# Reviewing antibody variants against a DUF2190 protein

The target was a bacterial DUF2190 domain-containing protein, possibly a single domain of it, and the binder was an antibody Fv.

Target sequence: MSTTLKNISVYNPGQDITGEAGGSITARTFLKINGNRTGGGNINVVTATAAGRVCGVAANDAASGELVTIARGNSRVVKVTTAGIVVAGAEVEVGSAGKAVTLDAGVAVGYAITGAASGADAEISLY

Starting antibody: VH: EVQLVQSGAEVKKPGSSVKVSCKASGGSLDYVYISWVRQAPGQGLEWMGAILITNGNTNYAQKFQGRVTITADESTSTAYMELSSLRSEDTAVYYCARRDHDTKTLPYWGQGTLVTVSS VL: NFMLTQPHSVSESPGKTVTISCTRSSGDIELFPLQWYQQRPGSAPTTVIYEFNKRPSGVPDRFSGSIDSSSNSASLTISGLKTEDEADYYCQSFDNSTRTHVFGGGTKLTVL

Modelled complex:
């Protein structure tokens, strides 16, 4: 007797996933979904929009059409470049160019384990 | 060339309400965060509250909670501030200011709207 | 909840240096970005310092900002004072916990 699982995880918790850049992407910036999978079957991503939702953080630089490793997973801690001062313990949202800023009126995407001066990298625990 | 244009001066009676508009134009309209700041004659600046036009999220200073309502019309990039139960001490110039998302500064200010509450 | 306290007024002669203080009542001042605004009579405020010590484009380098953690205060320093510097000056900070903005009470600078 065998049992067929009807709903198997597409990605495991904490697993990096491969995306295809829909435009220029800089490492350590937030990413968002840009539509359905590309023709090559890759997750379609671009730099996240200010105050918006995210799918993870870019692990590498990528030009349009190139592959990018997406670091994601609830409670995963990754480096994110800040666009303004981020204080340790504060929640963050997406600022300009996919960079982290202290939470205001946007969507909270994580919180800072360590803070950073503007333009430096903070360690962000992702939601 | 970011511009903020406010509605004109108003004279109000105690107990009434006033609604001031602030239309944003120029620059990127993807993130338009409008703060309202008032200044009574000869007094300092007092932050009242703010709205992110694109999602309607608001936040209010505790002093004004329950009396101020800030709304927006995304299609026209216009924010509105309504202050109810007016008193003579509410006589002030009401500014809107567009906040820089990254630095939290207020680099762009409207021309101000004088609201006079006759005692 | 916190307050930003500034002296009511300061005065100094042209060519001299003035410092305007801004003291935070609770929470470490260095953890919350602080701005300085200049307001001339009849005008809307303009930014002269942001993020403690940065100057926007077009602001002369004689304007500088600093913080002192031991007194939990920030300072705006204006060197080589000019009569055009006569204005009201406000500090402002953001409260992360309530996501609100707080202005200091303002300081009237007179250039004698």
């Amino acid at each position: 007797m065998s049992t067929t699982l009807k709903n198997i995880s597409v990605y495991n918790p904490g697993q990096d996933i491969t995306g295809e850049a829909g435009g220029s992407i800089t490492a350590r910036t937030f990413l968002k979904i840009n539509g359905n999978r590309t023709g090559g079957g890759n997750i379609n991503v671009v730099t996240a929009t200010a105050a918006g939702r995210v799918c993870g953080v870019a692990a590498n630089d990528a030009a349009s059409g190139e592959l990018v490793t997406i670091a994601r997973g609830n409670s995963r801690v990754v480096k994110v470049t800040t666009a303004g001062i981020v204080v340790a313990g504060a929640e963050v949202e997406v600022g300009s160019a996919g960079k982290a800023v202290t939470l205001d009126a946007g969507v909270a995407v994580g919180y800072a384990i360590t803070g950073a001066a503007s333009g430096a990298d903070a360690e962000i625990s992702l939601y | 060339e970011v511009q903020l244009v406010q509605s004109g001066a108003e004279v109000k009676k105690p107990g009434s309400s006033v609604k001031v508009s602030c239309k944003a134009s120029g620059g990127s309209l993807d993130y338009v965060y409008i703060s309202w700041v008032r200044q009574a004659p000869g007094q300092g600046l007092e932050w009242m509250g703010a709205i992110l036009i694109t999602n309607g999220n608001t936040n209010y200073a505790q002093k004004f909670q329950g009396r101020v309502t800030i709304t927006a019309d995304e299609s026209t990039s216009t924010a509105y501030m309504e202050l109810s139960s007016l008193r003579s001490e509410d006589t002030a110039v009401y500014y809107c200011a567009r906040r820089d998302h990254d630095t939290k500064t207020l680099p762009y200010w409207g021309q101000g709207t004088l609201v006079t509450v006759s005692s | 909840n916190f307050m930003l306290t500034q002296p009511h007024s300061v005065s100094e002669s042209p060519g001299k240096t003035v410092t305007i203080s801004c003291t935070r009542s609770s929470g470490d001042i260095e953890l919350f970005p602080l701005q300085w605004y200049q307001q001339r009579p009849g005008s809307a405020p303009t930014t002269v310092i942001y993020e403690f010590n940065k100057r926007p484009s077009g602001v002369p380098d004689r304007f500088s900002g600093s913080i002192d953690s031991s007194s939990n205060s920030a300072s705006l320093t204006i060197s080589g004072l000019k009569t055009e510097d006569e204005a009201d000056y406000y500090c402002q900070s953001f409260d992360n916990s309530t996501r609100t903005h707080v202005f200091g009470g303002g300081t009237k600078l007179t250039v004698l």

The site combined short strands with loops, presenting nonpolar side chains such as A51, I85, V87 and A105 alongside the acidic E93 and D104. Antibody residues are marked heavy or light and numbered sequentially along each chain; unmarked residues belong to the target. All structures and outcomes here were predicted computationally, and none was checked by experiment.

## 1. Heavy H101R and heavy D102E

In CDR-H3, heavy H101 hydrogen-bonded to E93 and lay against A50, A51, G95 and V101, while heavy D102 hydrogen-bonded to S96 and touched A83 and V101. Swapping both was predicted to be severely damaging. No reliable pose emerged, so any suggestion that the longer side chains fitted poorly remained speculative.

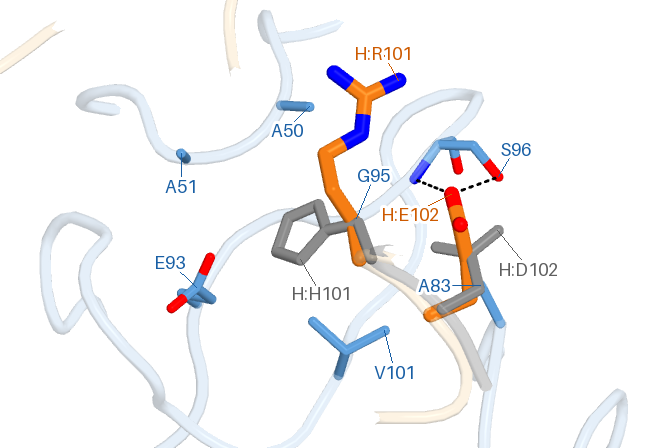
Heavy H101R and heavy D102E near E93 and S96, with old side chains gray, new ones orange and target residues blue. These views use one predicted model apiece and draw its polar contacts as dashes; the description keeps to bonds found in a majority of the models.

## 2. Heavy Y31F, light F94V and light R99Y

Heavy Y31 touched A51, light F94 touched D104, and light R99 lay along L103 and D104, hydrogen-bonding to the latter's backbone. The swaps were predicted to be tolerated but were not kept. The new aromatics preserved their predecessors' packing, perhaps enough to cushion the loss of the backbone bond, the light F94 contact and heavy Y33's hold on D104.

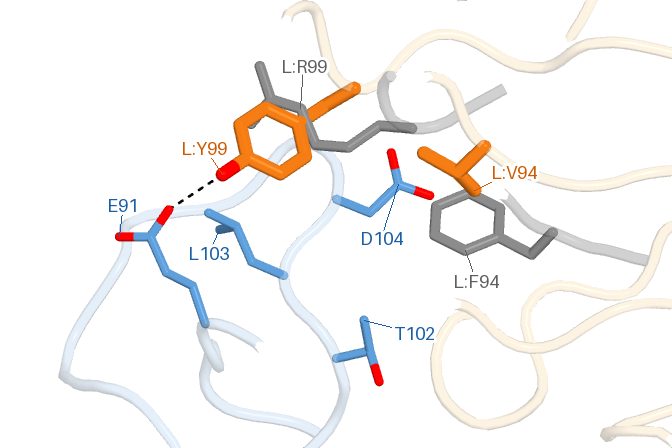
Light R99Y and light F94V beside L103 and D104.

## 3. Light N96Y

Light N96, in CDR-L3, only grazed V87, A90 and T102. The tyrosine variant outperformed the start in silico and became the incumbent. Its ring rested on T102, suggesting that the larger side chain reached surface that asparagine had left largely uncovered.

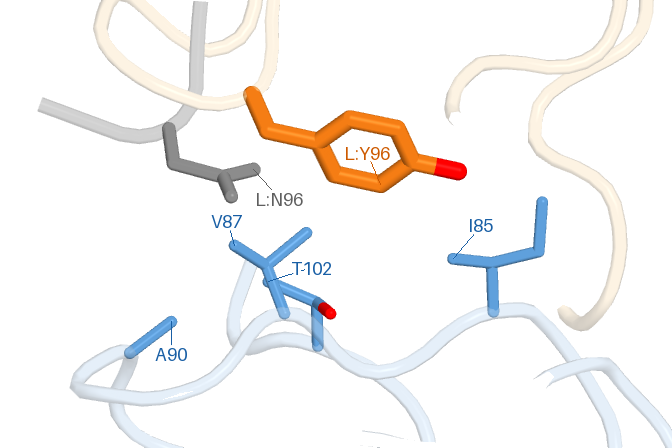
Light N96Y near V87, A90 and T102.

## 4. Heavy L52V, heavy N55P and light R99A

In CDR-H2, heavy L52 touched A105 and heavy N55 hydrogen-bonded to its backbone; light R99 held L103 and D104. This combination was expected to hurt. Valine still reached A105, but proline and alanine made no lasting contact. Neither side chain can donate a hydrogen bond, so a looser hold on this target loop was a plausible cause.

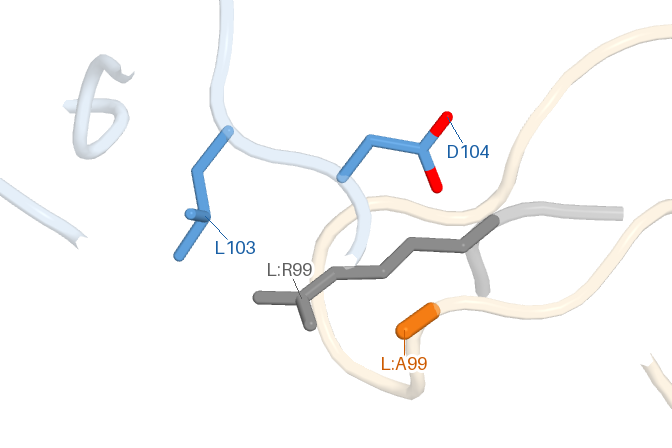
Light R99A beside L103 and D104.

## 5. Heavy L52M, light P33S and light F94H

Heavy L52 met A105, light P33 in CDR-L1 rested on I85, and light F94 skimmed D104. The variant underperformed the incumbent in silico. Methionine retained A105 and histidine remained marginal, while serine scarcely reached I85. Reduced nonpolar packing there may have contributed, although no swap was isolated.

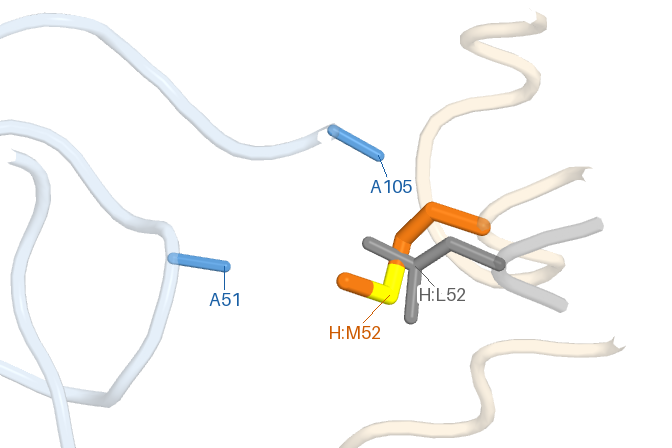
Heavy L52M near A51 and A105.

## 6. Heavy D102K, light L31I and light F94K

Heavy D102 hydrogen-bonded to the side chain and backbone of S96, light L31 had no stable contact, and light F94 brushed D104. The swaps were expected to hurt badly, and the complex could not be placed with confidence. Lysine cannot accept hydrogen bonds as aspartate does, making the heavy-chain swap a reasonable suspect.

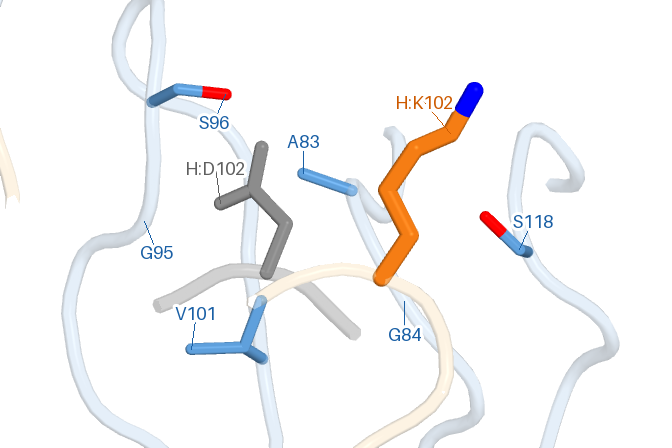
Heavy D102K near A83, S96 and V101.

## 7. Light F32I, light F94R and light Y96F

Light F32 and light F94 made glancing contact with V87 and D104 respectively, while light Y96 rested on T102. Together the swaps were predicted to be damaging. Arginine formed a salt bridge with D104, but neither of the other new residues engaged the target steadily. The added charge pair apparently did not offset the other changes.

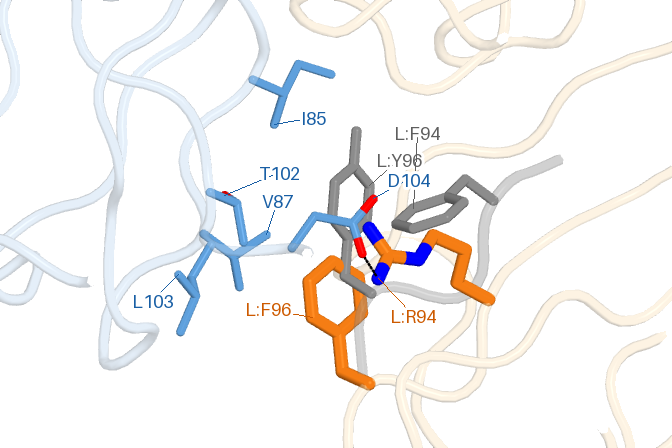
Light Y96F and light F94R near V87, T102 and D104.

## 8. Light Y96A

This swap removed the ring that lay against T102. The variant performed about level with the incumbent in silico, and tyrosine stayed. Alanine made no lasting contact, but heavy K104 reached V101, light L31 met V87 and light E51 hydrogen-bonded to the I85 backbone. These adjustments may have compensated for the ring.

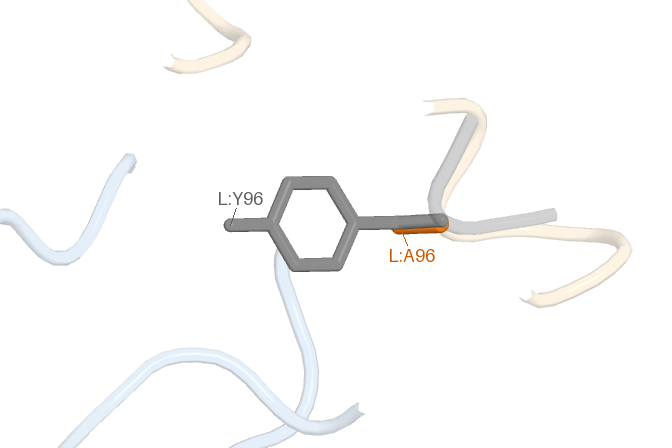
Light Y96A, with the old binder superimposed on the new pose and no target residue near enough to draw.

## 9. Heavy R99G, heavy L106F and light E30R

Heavy R99 in CDR-H3 formed a salt bridge with D104; heavy L106 and light E30 had no persistent target contacts. The combination was predicted to be advantageous, and all three swaps were carried forward.

None of the new residues engaged the target steadily. Instead, heavy N59 hydrogen-bonded to D104, heavy N57 packed against A105 and light F32 met V87, while light R99 lost its backbone bond. Glycine's flexibility might have let the loops resettle, but the contacts did not establish the cause.

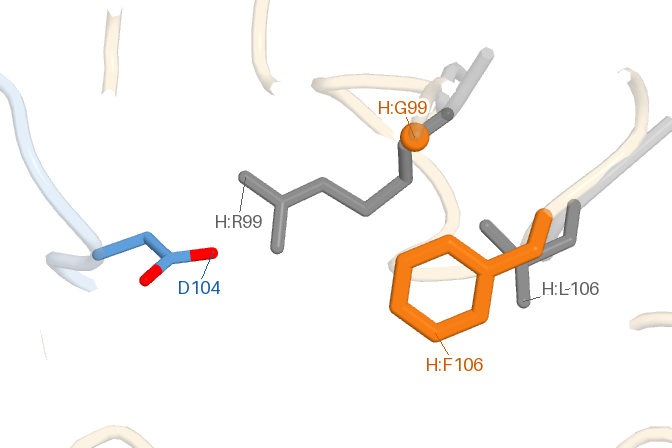
Heavy R99G and heavy L106F shown with D104.

## 10. Heavy N57Y and light P33R

Heavy N57 in CDR-H2 touched A105 and hydrogen-bonded to its backbone, while light P33 sat against I85. In silico, the variant underperformed the new incumbent by a wide margin. Tyrosine kept the packing without the bond, and arginine contacted G84 and I85, bonding to the latter's backbone. Those contacts hardly explained so large a decline; losing proline's restraint on CDR-L1 was one possibility.

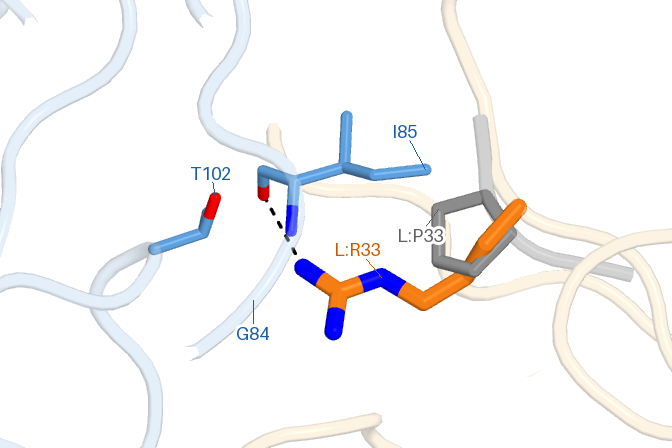
Light P33R beside G84 and I85.

## 11. Heavy D102P and light F94L

Heavy D102 hydrogen-bonded to S96 and touched A83 and V101, and light F94 lay against D104. The pair of swaps was predicted to be highly damaging. Both replacements merely brushed the target, and the S96 bonds disappeared. Their loss probably mattered, since every variant replacing this aspartate fared very poorly, though always alongside other swaps.

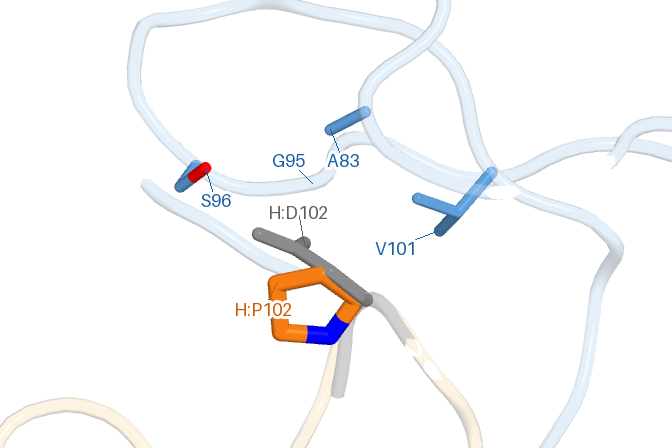
Heavy D102P near A83, S96 and V101.

## 12. Heavy Y33R

Heavy Y33 in CDR-H1 packed against D104 and A105 and hydrogen-bonded to D104. Arginine was predicted to be tolerated, leaving the incumbent unchanged. It kept the A105 contact and formed a salt bridge with D104, which gained a bond from heavy Y31 and lost one from heavy N59. One long polar side chain seemed able to stand in for another.

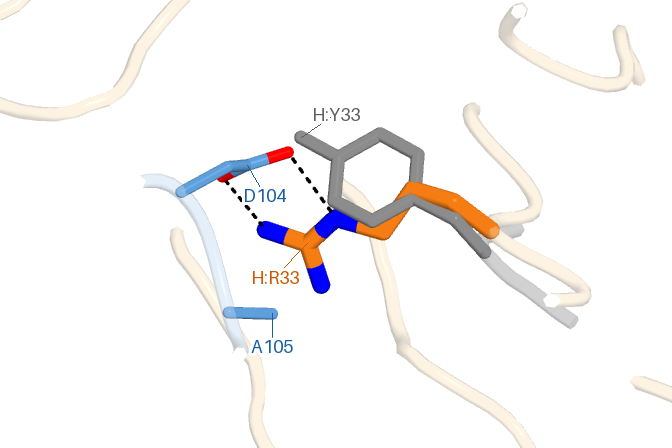
Heavy Y33R beside D104 and A105.

## 13. Light Y96D

In this incumbent, light Y96 covered V87, A90 and T102. Aspartate was expected to hurt. It only skimmed A90, T102 and L103, and heavy-chain hydrogen bonds to D104 and V94 were lost. Because alanine had been tolerated, albeit in an earlier incumbent, negative charge beside a largely nonpolar patch seemed a likelier problem than reduced size.

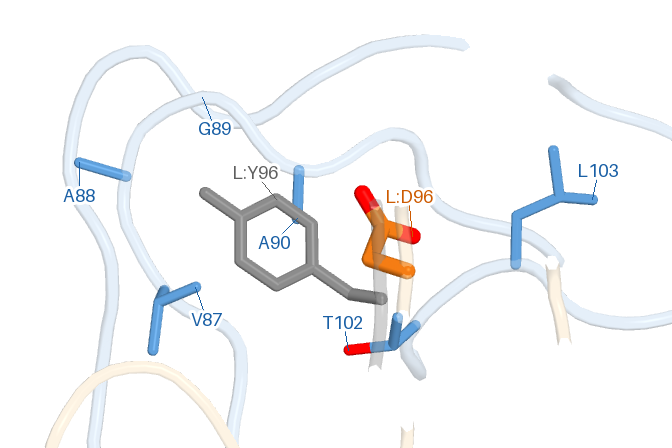
Light Y96D near V87, A90, T102 and L103.

## 14. Heavy D30S and heavy N57R

Heavy D30 grazed A50, while heavy N57 held A105 through packing and a backbone bond. The variant underperformed in silico. Serine had no stable contact, but arginine kept both interactions and added a bond to the G106 backbone. Heavy-chain bonds to D104 and V94 vanished, as they had in the tolerated heavy Y33R, so the contacts offered no clear explanation.

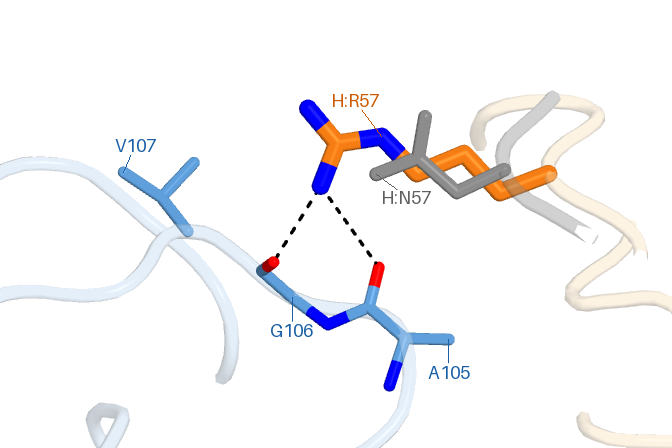
Heavy N57R beside A105 and G106.

## 15. Heavy N57Y and heavy H101I

Heavy N57 bonded to the A105 backbone. Heavy H101 sat among A50, A51, E93 and V101, hydrogen-bonding to E93 and the V94 backbone. This pair of swaps was expected to help, and both entered the incumbent.

Tyrosine rested on A105, and isoleucine fitted against A50, A51, E93 and G95. The old residues' hydrogen bonds were gone, while D104 exchanged its bond with heavy N59 for bonds with light R99 and light H101. Hydrophobic packing may have suited these alanine-rich surfaces, although neither swap was tested alone.

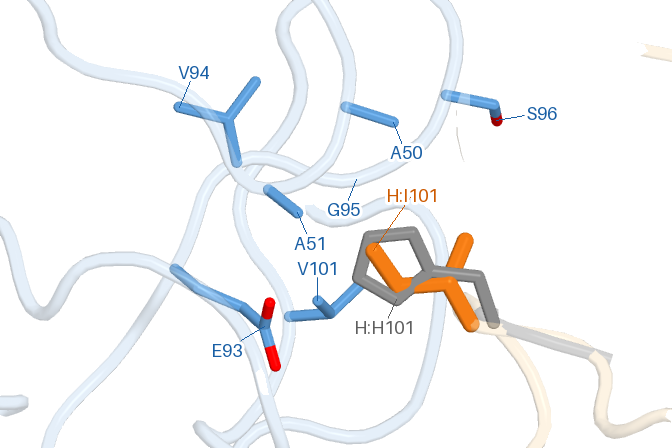
Heavy H101I among A50, A51, E93 and G95.

## 16. Heavy Y33V

Heavy Y33 still hydrogen-bonded to D104 and lay against it and A105. Valine was predicted to be damaging. It scarcely reached A105 and lost D104 altogether, and light H101 also lost its bond to D104. Unlike arginine, valine presumably lacked the reach and hydrogen-bond donor that suited this position.

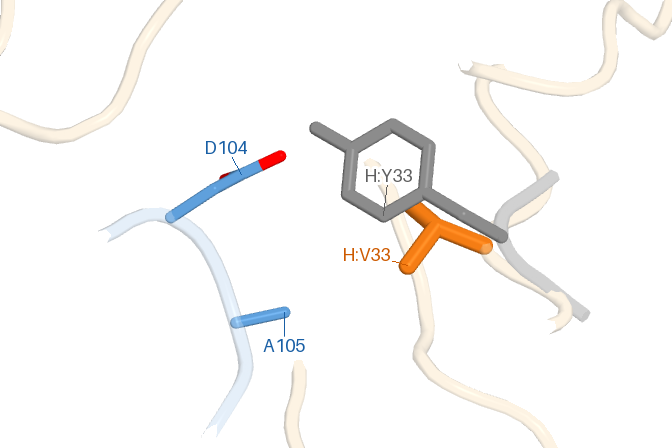
Heavy Y33V beside D104 and A105.

## The best design and what the target favored

Variant 15 was the best overall and far outperformed the start in silico, with a confidently modelled interface. It carried heavy N57Y, heavy R99G, heavy H101I, heavy L106F, light E30R and light N96Y.

Final antibody: VH: EVQLVQSGAEVKKPGSSVKVSCKASGGSLDYVYISWVRQAPGQGLEWMGAILITNGYTNYAQKFQGRVTITADESTSTAYMELSSLRSEDTAVYYCARGDIDTKTFPYWGQGTLVTVSS VL: NFMLTQPHSVSESPGKTVTISCTRSSGDIRLFPLQWYQQRPGSAPTTVIYEFNKRPSGVPDRFSGSIDSSSNSASLTISGLKTEDEADYYCQSFDYSTRTHVFGGGTKLTVL

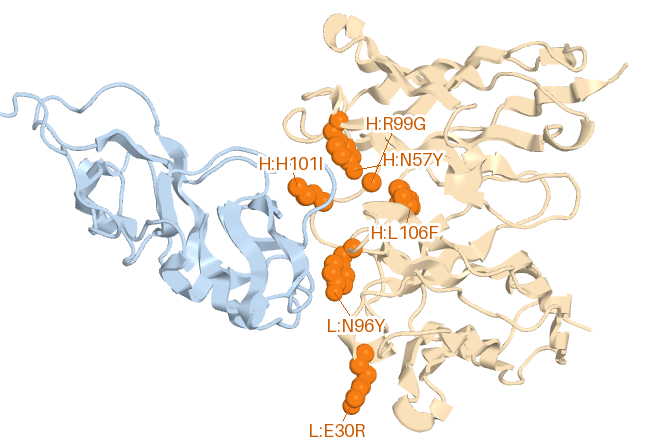
The final complex, with the target pale blue, the binder pale orange and side chains that differ from the start as orange spheres.

The predictions favored polar anchors surrounded by nonpolar packing. Heavy D102 supplied a short hydrogen-bond acceptor for S96, while heavy position 33 suited a long donor for D104, either tyrosine or arginine. Heavy N55, heavy K104 and light R99 secured the backbone from T102 to A105. Around them, the best model placed heavy I101 against A50 and A51, heavy Y57 against A105, light P33 against I85, and light Y96 against V87 and A90, although that ring had been dispensable in an earlier incumbent.

The predictions argued against valine at heavy position 33 and aspartate at light position 96 and, from combined swaps only, against replacing heavy D102 or light P33. Extra salt bridges or hydrogen bonds did not reliably help, so the models favored preserving the anchors and fitting the neighboring surface over simply adding polar contacts.